Interviewer: An asparagine on one helix of our target, a histidine phosphatase family protein from Actinomycetota, meets both the framework and CDR3 of a nanobody.

The target sequence is: MIYLIRHASAGDRYRWDGDDVDRPLDDRGQQQAADLAEALGGQPITQVLSSRAVRCQETVGQLANQLGLTIGVEPDLFEGAHQSATALVKNLAVDQNHQVVLCSHGDVIPEVLRDLIMGGLKISGGRGCAKASLWALSPTKGQLIAGHYYATAAEFQV

The starting nanobody is: QVQLQESGGGLVQPGGSLRLSCSASGSISSFNYMGWYRQALGKQRELVANIYRSGSTHYIDSVKGRFTISRDNAKNMVYLQMNSLKPEDTAVYFCNALRAYSGRGYRTVNYWGQGTQVTVSS

Backbone model:
């Protein structure tokens, strides 16, 4: 199982005075991160990977801590890296004993889903990329054949 | 690179209070957040409280109104004041922190201490 998460709410980019990569979650985003940890904390997750953006790392931080996992900062999940991100997701699907959380961006995740759908992925739950949403991607024999969209953590069901 | 050390655990009767402390080996003002987790015997580790760089706090429902998280940036300390303790609060309590990495390559960004035991016994 691969969970592909868009970072949670991080306020208005144009009101942030620092480097965009350093823009943190806002209060809504902090609650969304907590909701994600509650929703996914019961899953047998073995790895948490994040974009280098602070908002991505904060989105999955509580989940990683709750599971006793380190967060790996993965360059292939950063903005503009959608081709590399698709390759990363496909490579992670090969290991059937491995459940992975990936946190990325609104310009990456839709392109990854487009590539996977063109490769035969069947989707359910709609087609979106809301902040703090998740795609649950189901591998079979190392191939991604099914994906389900959850617009919020509260909608997540095993 | 970052070391967290908890103290202040112990045995207390129901209705009692304890204050947990967490010292950090570096400046805590650089952390995006710090917090407390707990793990009861035979259970998964759960969040208790977070305090964010902005000063915003978050608590799980079972501790709201009883527990207070705070920090002292000058002393590099985070505290958890636990009041009106109940037997179900019995657990090992872990301090944690996140310091985001915005560079290239792989790096551990979340840190946690070794834990301190809190036992609430009637």
């Amino acid at each position: 199982m691969i969970y592909l998460i868009r970072h949670a709410s991080a306020g208005d980019r144009y009101r942030w005075d620092g480097d965009d990569v350093d823009r943190p979650l806002d209060d809504r985003g902090q609650q969304q991160a907590a909701d994600l940890a509650e929703a996914l904390g019961g899953q047998p997750i073995t790895q948490v990977l994040s974009s280098r953006a602070v908002r991505c790392q904060e989105t999955v931080g509580q989940l990683a801590n709750q599971l006793g996992l380190t967060i790996g900062v993965e360059p292939d999940l950063f903005e503009g890296a959608h081709q590399s991100a698709t390759a990363l997701v496909k490579n992670l699907a090969v290991d059937q004993n491995h459940q992975v959380v990936l946190c990325s961006h609104g310009d990456v995740i839709p392109e990854v889903l487009r590539d996977l759908i063109m490769g035969g992925l069947k989707i359910s739950g709609g087609r979106g990329c809301a902040k703090a949403s998740l795609w649950a991607l189901s591998p079979t024999k190392g191939q991604l054949i099914a994906g389900h969209y959850y617009a919020t953590a509260a909608e997540f069901q095993v | 690179q970052v070391q967290l050390q908890e103290s202040g655990g112990g045995l207390v009767q129901p209705g009692g209070s304890l204050r947990l402390s967490c010292s950090a080996s570096g400046s805590i003002s650089s952390f995006n957040y710090m917090g407390w987790y707990r793990q009861a015997l035979g259970k998964q580790r759960e969040l208790v409280a977070n305090i964010y760089r902005s000063g915003s706090t978050h608590y799980i429902d079972s501790v709201k109104g009883r527990f207070t998280i705070s920090r002292d940036n000058a002393k590099n300390m985070v505290y958890l004041q636990m009041n009106s303790l109940k037997p179900e609060d019995t657990a090992v309590y872990f301090c944690n922190a996140l310091r985001a990495y915005s560079g290239r390559g792989y790096r551990t960004v979340n840190y946690w201490g070794q834990g301190t035991q809190v036992t609430v016994s009637s």

How do they fit together?

Designer: All structures and outcomes here are computed, not measured. Numbering each chain sequentially, that asparagine is target Asn65, met by binder Tyr37 and Asn110. CDR3 also follows the target loop from Leu69 to Val73, while CDR2 faces the helix carrying target Gln30.

Interviewer: What happens with binder Tyr52→Phe and Asn110→Arg together?

Designer: The mutant ranks far worse than the start. Tyr52 rested against target Gln30, while Asn110 hydrogen-bonded to target Asn65 and the backbone of Leu69 and Ile71. The mutant cannot be placed reliably, and this pairing cannot separate the edits' effects.

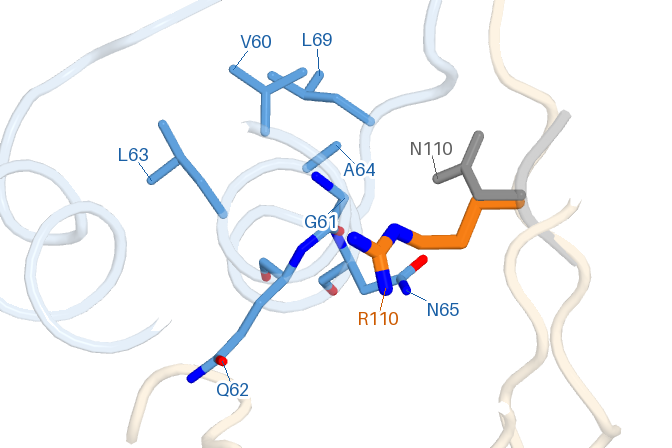
Asn110→Arg overlaid on the earlier pose, with the old side chain gray, the new orange, and target residues including Asn65 and Leu69 blue. Only one of the repeated predictions is pictured each time, with dashes for its possible hydrogen bonds; the description keeps to bonds found in a majority of the models.

Interviewer: And Arg107→Tyr, in CDR3?

Designer: It is predicted to weaken binding greatly. Arginine only grazed target Ile71 and Val73, and tyrosine leaves the binding arrangement uncertain. A rigid ring may fit poorly where a flexible chain could bend away.

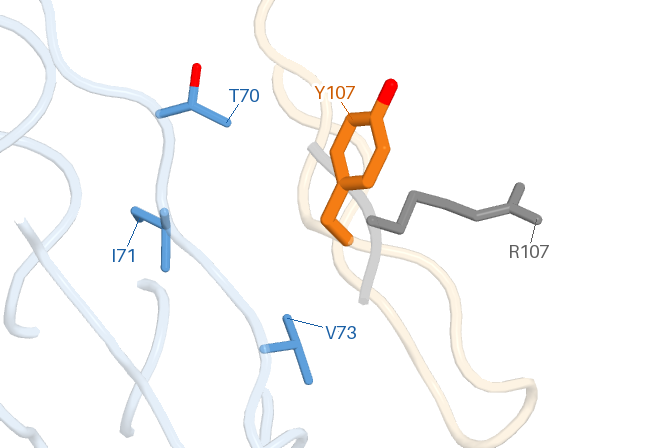
Arg107→Tyr beside target Thr70, Ile71 and Val73.

Interviewer: What about Val109→Pro, in the same loop?

Designer: This mutant is expected to be a much weaker binder. Valine lay against target Ile71; with proline, no dependable complex emerges. Proline restricts the backbone and lacks an amide hydrogen, which could distort this stretch.

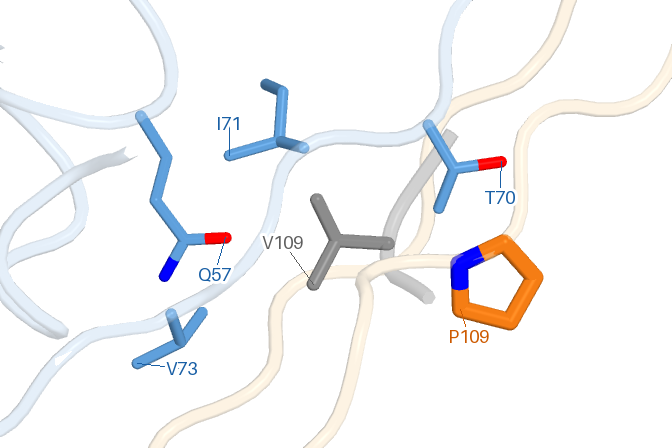
Val109→Pro near target Thr70 and Ile71.

Interviewer: How does Tyr52→Asn fare, in CDR2?

Designer: It ranks far worse, with no settled placement. Tyrosine offered target Gln30 a broad ring surface that the small, polar asparagine probably cannot replace.

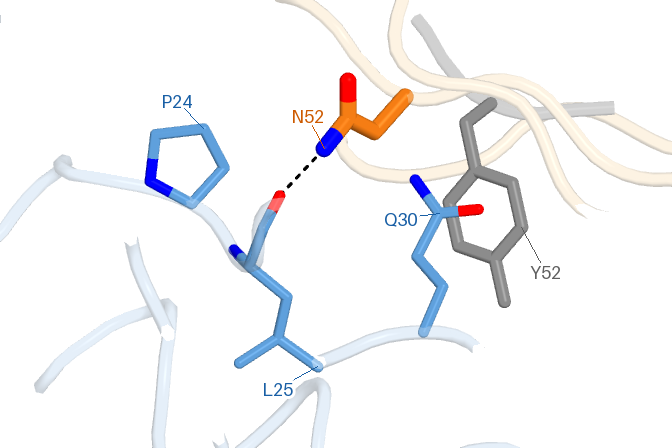
Tyr52→Asn with target Pro24, Leu25 and Gln30.

Interviewer: And His58→Leu in CDR2, with Thr108→Tyr in CDR3?

Designer: Together they are predicted to weaken binding sharply. Histidine brushed target Gln31, and threonine sat against target Thr70. One edit removes polarity and the other adds bulk, but the new contacts are uncertain and neither can be singled out.

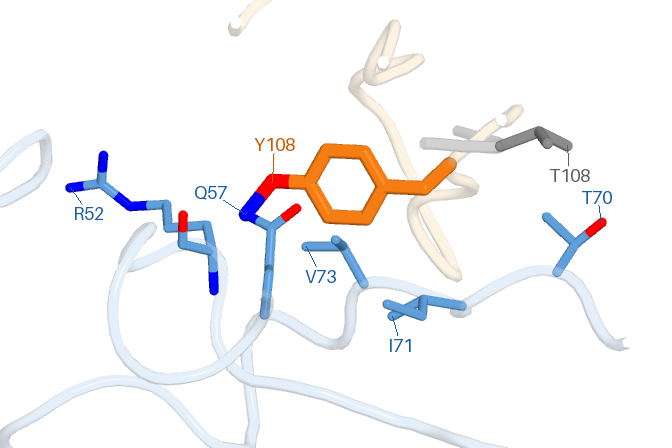
Thr108→Tyr near target Gln57, Thr70 and Ile71.

Interviewer: What does Ser56→Arg do, in CDR2?

Designer: It ranks far worse. Serine just reached target Asp27. Arginine might seem a natural partner for that acid, but no trustworthy arrangement appears, perhaps because the long side chain lacks room.

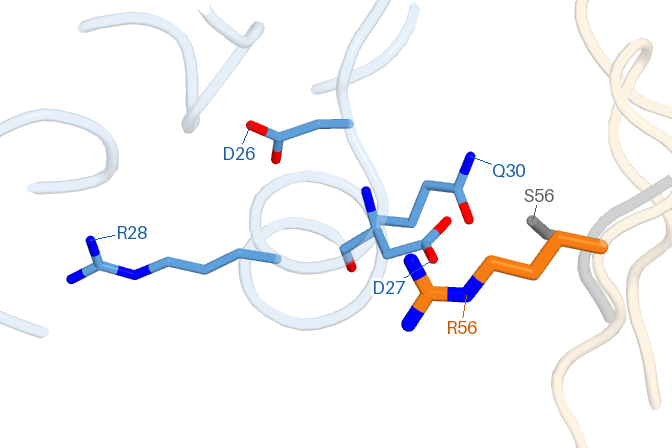
Ser56→Arg overlaid on the earlier pose, near target Asp26, Asp27 and Arg28.

Interviewer: And Gly105→Tyr, in CDR3?

Designer: The mutant is expected to be a far weaker binder. Glycine skimmed target Val73 and Pro75, and tyrosine's placement is unresolved. The loop may need glycine's small size or backbone freedom. The start remains the running best.

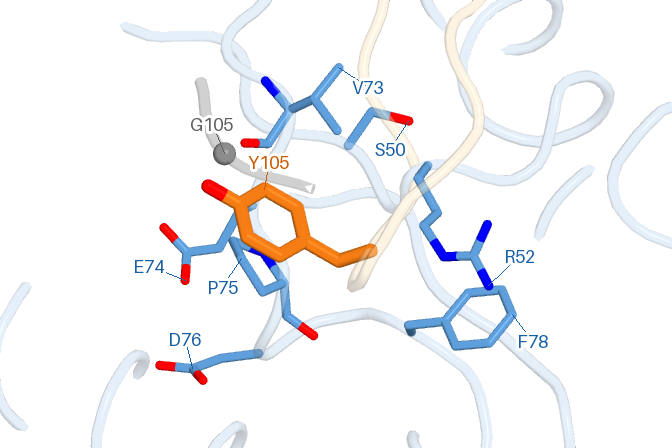
Gly105→Tyr overlaid on the earlier pose, near target Val73, Glu74 and Pro75.

Interviewer: What about Asn110→Ser, in CDR3?

Designer: It ranks far better and becomes the running best. Serine keeps the hydrogen bond to target Asn65 but gives up asparagine's backbone bonds and packing along target Leu69 to Ile71. Elsewhere, binder His58 gains a hydrogen bond to target Gln31, binder Leu98 meets target Gly61, and binder Arg104 approaches the similarly charged target Arg52. Binder Tyr106, Thr108 and Val109 lose packing against target Glu74, Thr70 and Ile71, respectively. The interface may be resettling, but this mixed exchange doesn't clearly explain so large a gain.

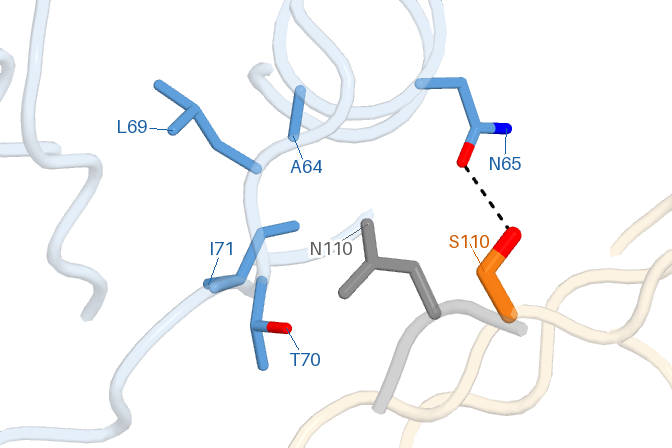
Asn110→Ser beside target Asn65, Leu69 and Ile71.

Interviewer: With Ser110 carried forward, what does Ala100→Gln do in CDR3?

Designer: It is predicted to weaken binding greatly. Alanine's methyl group nestled against target Val54 and Gln57. Glutamine is longer and more polar, and yields no reliable complex.

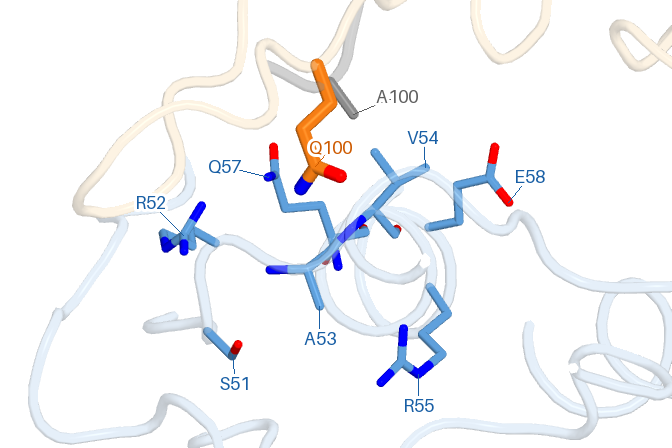
Ala100→Gln overlaid on the earlier pose, near target Val54, Gln57 and Glu58.

Interviewer: And Ala100→Tyr?

Designer: That ranks far worse than the running best, with its position on the target unclear. The ring probably cannot fit where alanine met target Val54 and Gln57.

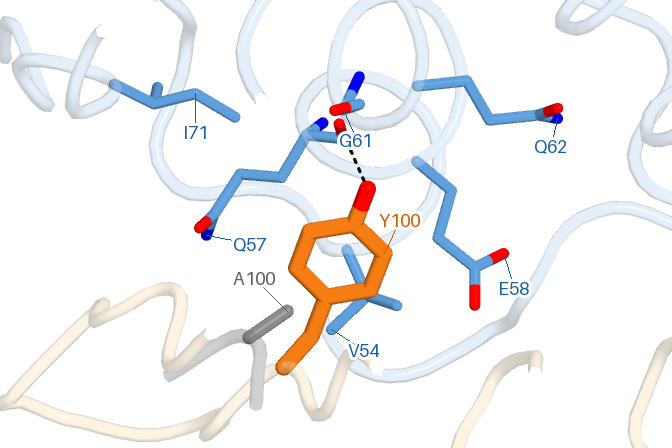
Ala100→Tyr with target Val54, Gln57 and Gly61.

Interviewer: What about Ala100→Leu?

Designer: It too is expected to be a much weaker binder, and nothing dependable replaces alanine's contacts. Polar, aromatic and aliphatic replacements all fare badly, suggesting that size is the constraint.

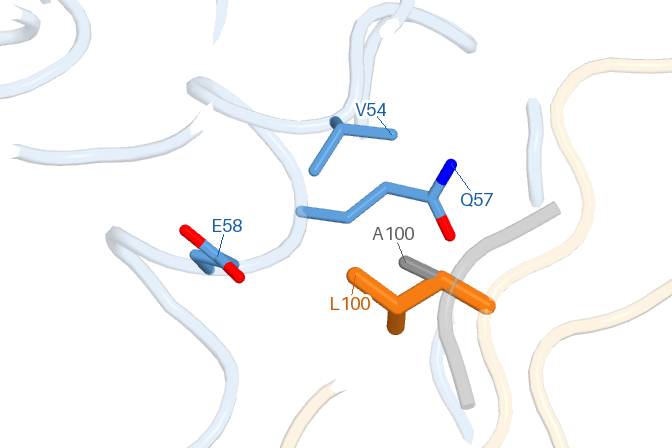
Ala100→Leu beside target Val54, Gln57 and Glu58.

Interviewer: How does Arg107→Thr fare?

Designer: It is predicted to strengthen binding, and joins Ser110 in the running best. Arginine made only glancing contact with target Gln57, Thr70, Ile71 and Val73, whereas threonine hydrogen-bonds to that Ile71's backbone. Binder His58 loses its bond to target Gln31. A compact polar residue seems to suit this exposed backbone better than arginine or tyrosine.

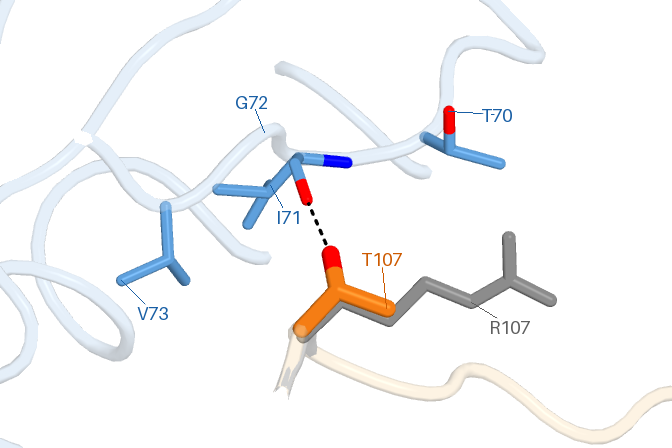
Arg107→Thr beside target Ile71, Gly72 and Val73.

Interviewer: And Arg53→Lys in CDR2, with Ser110→Gln?

Designer: The mutant ranks better, and both edits carry forward. Neither residue at binder position 53 touches the target consistently. Glutamine keeps the bond to target Asn65, restores bonds to the backbone of target Leu69 and Ile71, and leans against that isoleucine, while binder Leu98 leaves target Gly61. Its extra length may let the amide reach asparagine's old partners more comfortably, though lysine's contribution cannot be excluded.

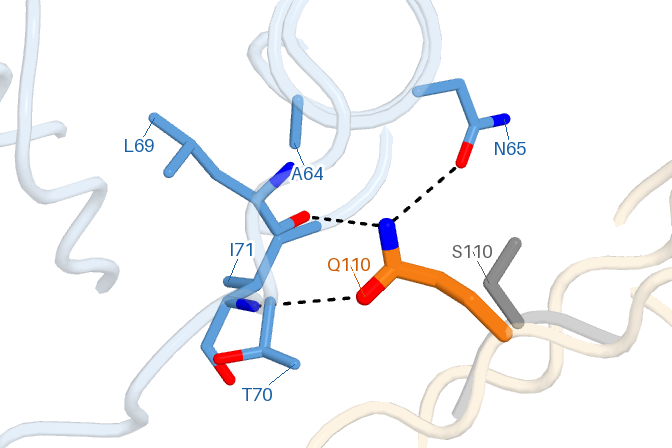
Ser110→Gln with target Asn65, Leu69 and Ile71.

Interviewer: What does Ser102→Asp do, in CDR3?

Designer: It ranks far worse. Serine touched target Val21, hydrogen-bonded to target Asp22 and made a backbone hydrogen bond with target Arg52. The mutant has no convincing placement, plausibly because its new negative charge repels that Asp22.

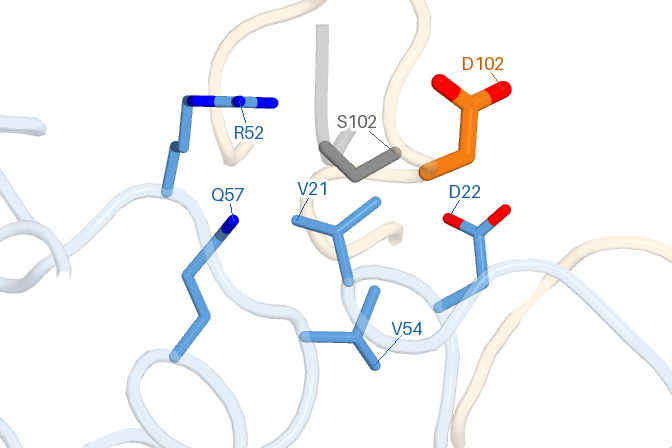
Ser102→Asp overlaid on the earlier pose, near target Val21, Asp22 and Arg52.

Interviewer: And Tyr33→Asn, in CDR1?

Designer: This edit is predicted to weaken binding greatly. Tyrosine hydrogen-bonded to target Asn65 and the backbone of Gln62; asparagine bonds to target Gln30 instead. Binder Asn50 and Ser54 gain bonds to target Gln62 and Asp27, and binder Leu98 regains target Gly61. Meanwhile, binder Leu47 leaves target Gln62, and binder Arg104 leaves target Arg52. The new contacts apparently cannot compensate for tyrosine's reach to the Asn65 helix.

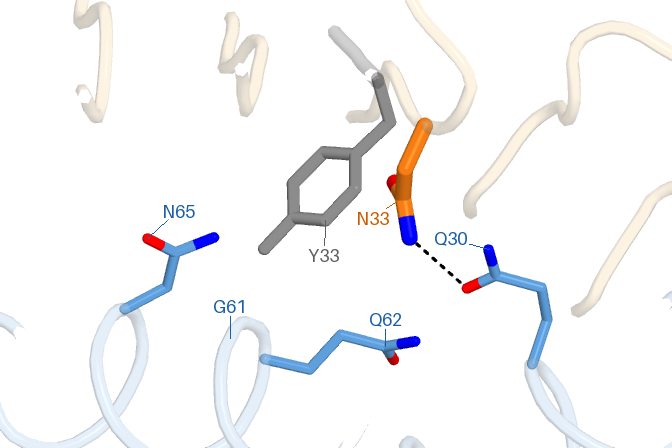
Tyr33→Asn with target Gln30, Gln62 and Asn65.

Interviewer: What about Tyr52→Leu, with Arg104→Ser in CDR3?

Designer: The mutant is expected to be a much weaker binder. Tyrosine lay against target Gln30, and arginine against target Arg52 despite their shared charge. Lost packing might outweigh any relief from repulsion, but the new geometry is uncertain and neither edit is isolated.

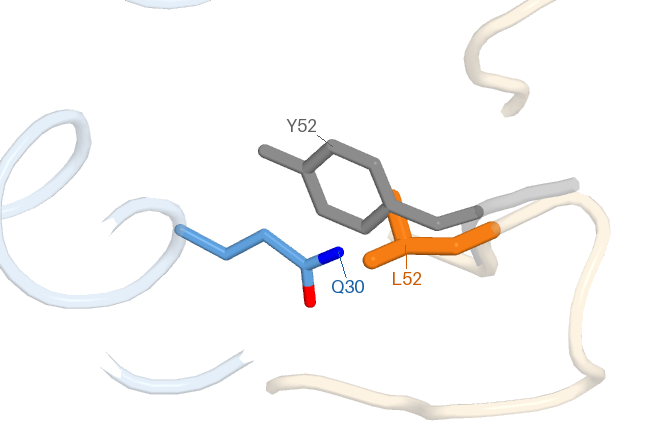
Tyr52→Leu overlaid on the earlier pose, beside target Gln30.

Interviewer: And Tyr52→Phe alone?

Designer: It ranks far worse and cannot be positioned reliably. Only the hydroxyl is removed, so that group seems important, although packing against target Gln30 doesn't explain why. This edit could also account for the earlier result with Asn110→Arg, leaving arginine's own effect unknown.

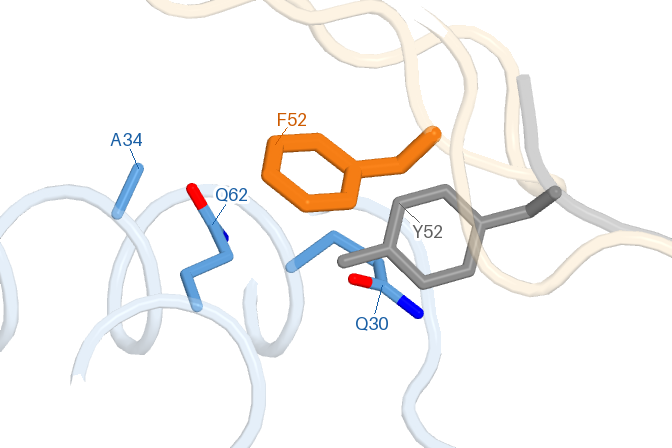
Tyr52→Phe with target Gln30, Ala34 and Gln62.

Interviewer: Which design is best overall?

Designer: The one carrying Arg53→Lys, Arg107→Thr and Asn110→Gln. It ranks far better than the start, and its interface is predicted with confidence.

Its sequence is: QVQLQESGGGLVQPGGSLRLSCSASGSISSFNYMGWYRQALGKQRELVANIYKSGSTHYIDSVKGRFTISRDNAKNMVYLQMNSLKPEDTAVYFCNALRAYSGRGYTTVQYWGQGTQVTVSS

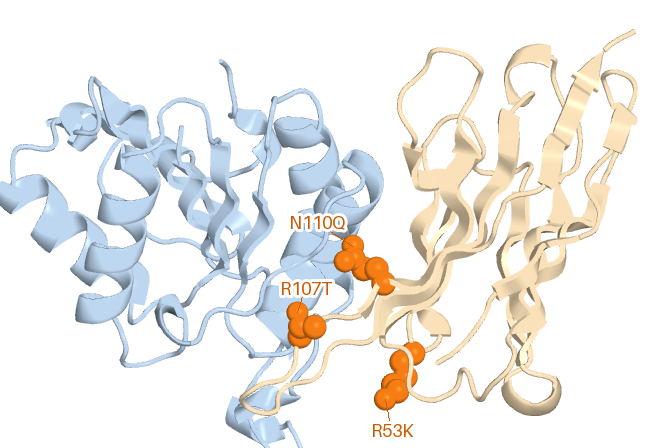
The whole final complex, with the target pale blue, the binder pale orange, and side chains differing from the start as orange spheres.

Interviewer: What does this target want from a binder?

Designer: The predictions favor neutral hydrogen-bonding partners around target Asn65, supplied by binder Tyr33, Tyr37, Asn96 and Gln110, with Trp112 packed alongside. At binder position 110, serine or glutamine is preferred to asparagine, with glutamine judged only alongside Lys53. Compact Thr107 joins Gln110 in bonding to the target backbone at Ile71.

Elsewhere on the binder, they favor tyrosine at 52, hydroxyl included, against target Gln30; tiny alanine at 100 against target Val54 and Gln57; and serines at 56 and 102 beside target Asp27 and Asp22. They disfavor bulk at binder positions 56, 100 and 105, a ring at 107, proline at 109, a shortened side chain at 33 and negative charge at 102.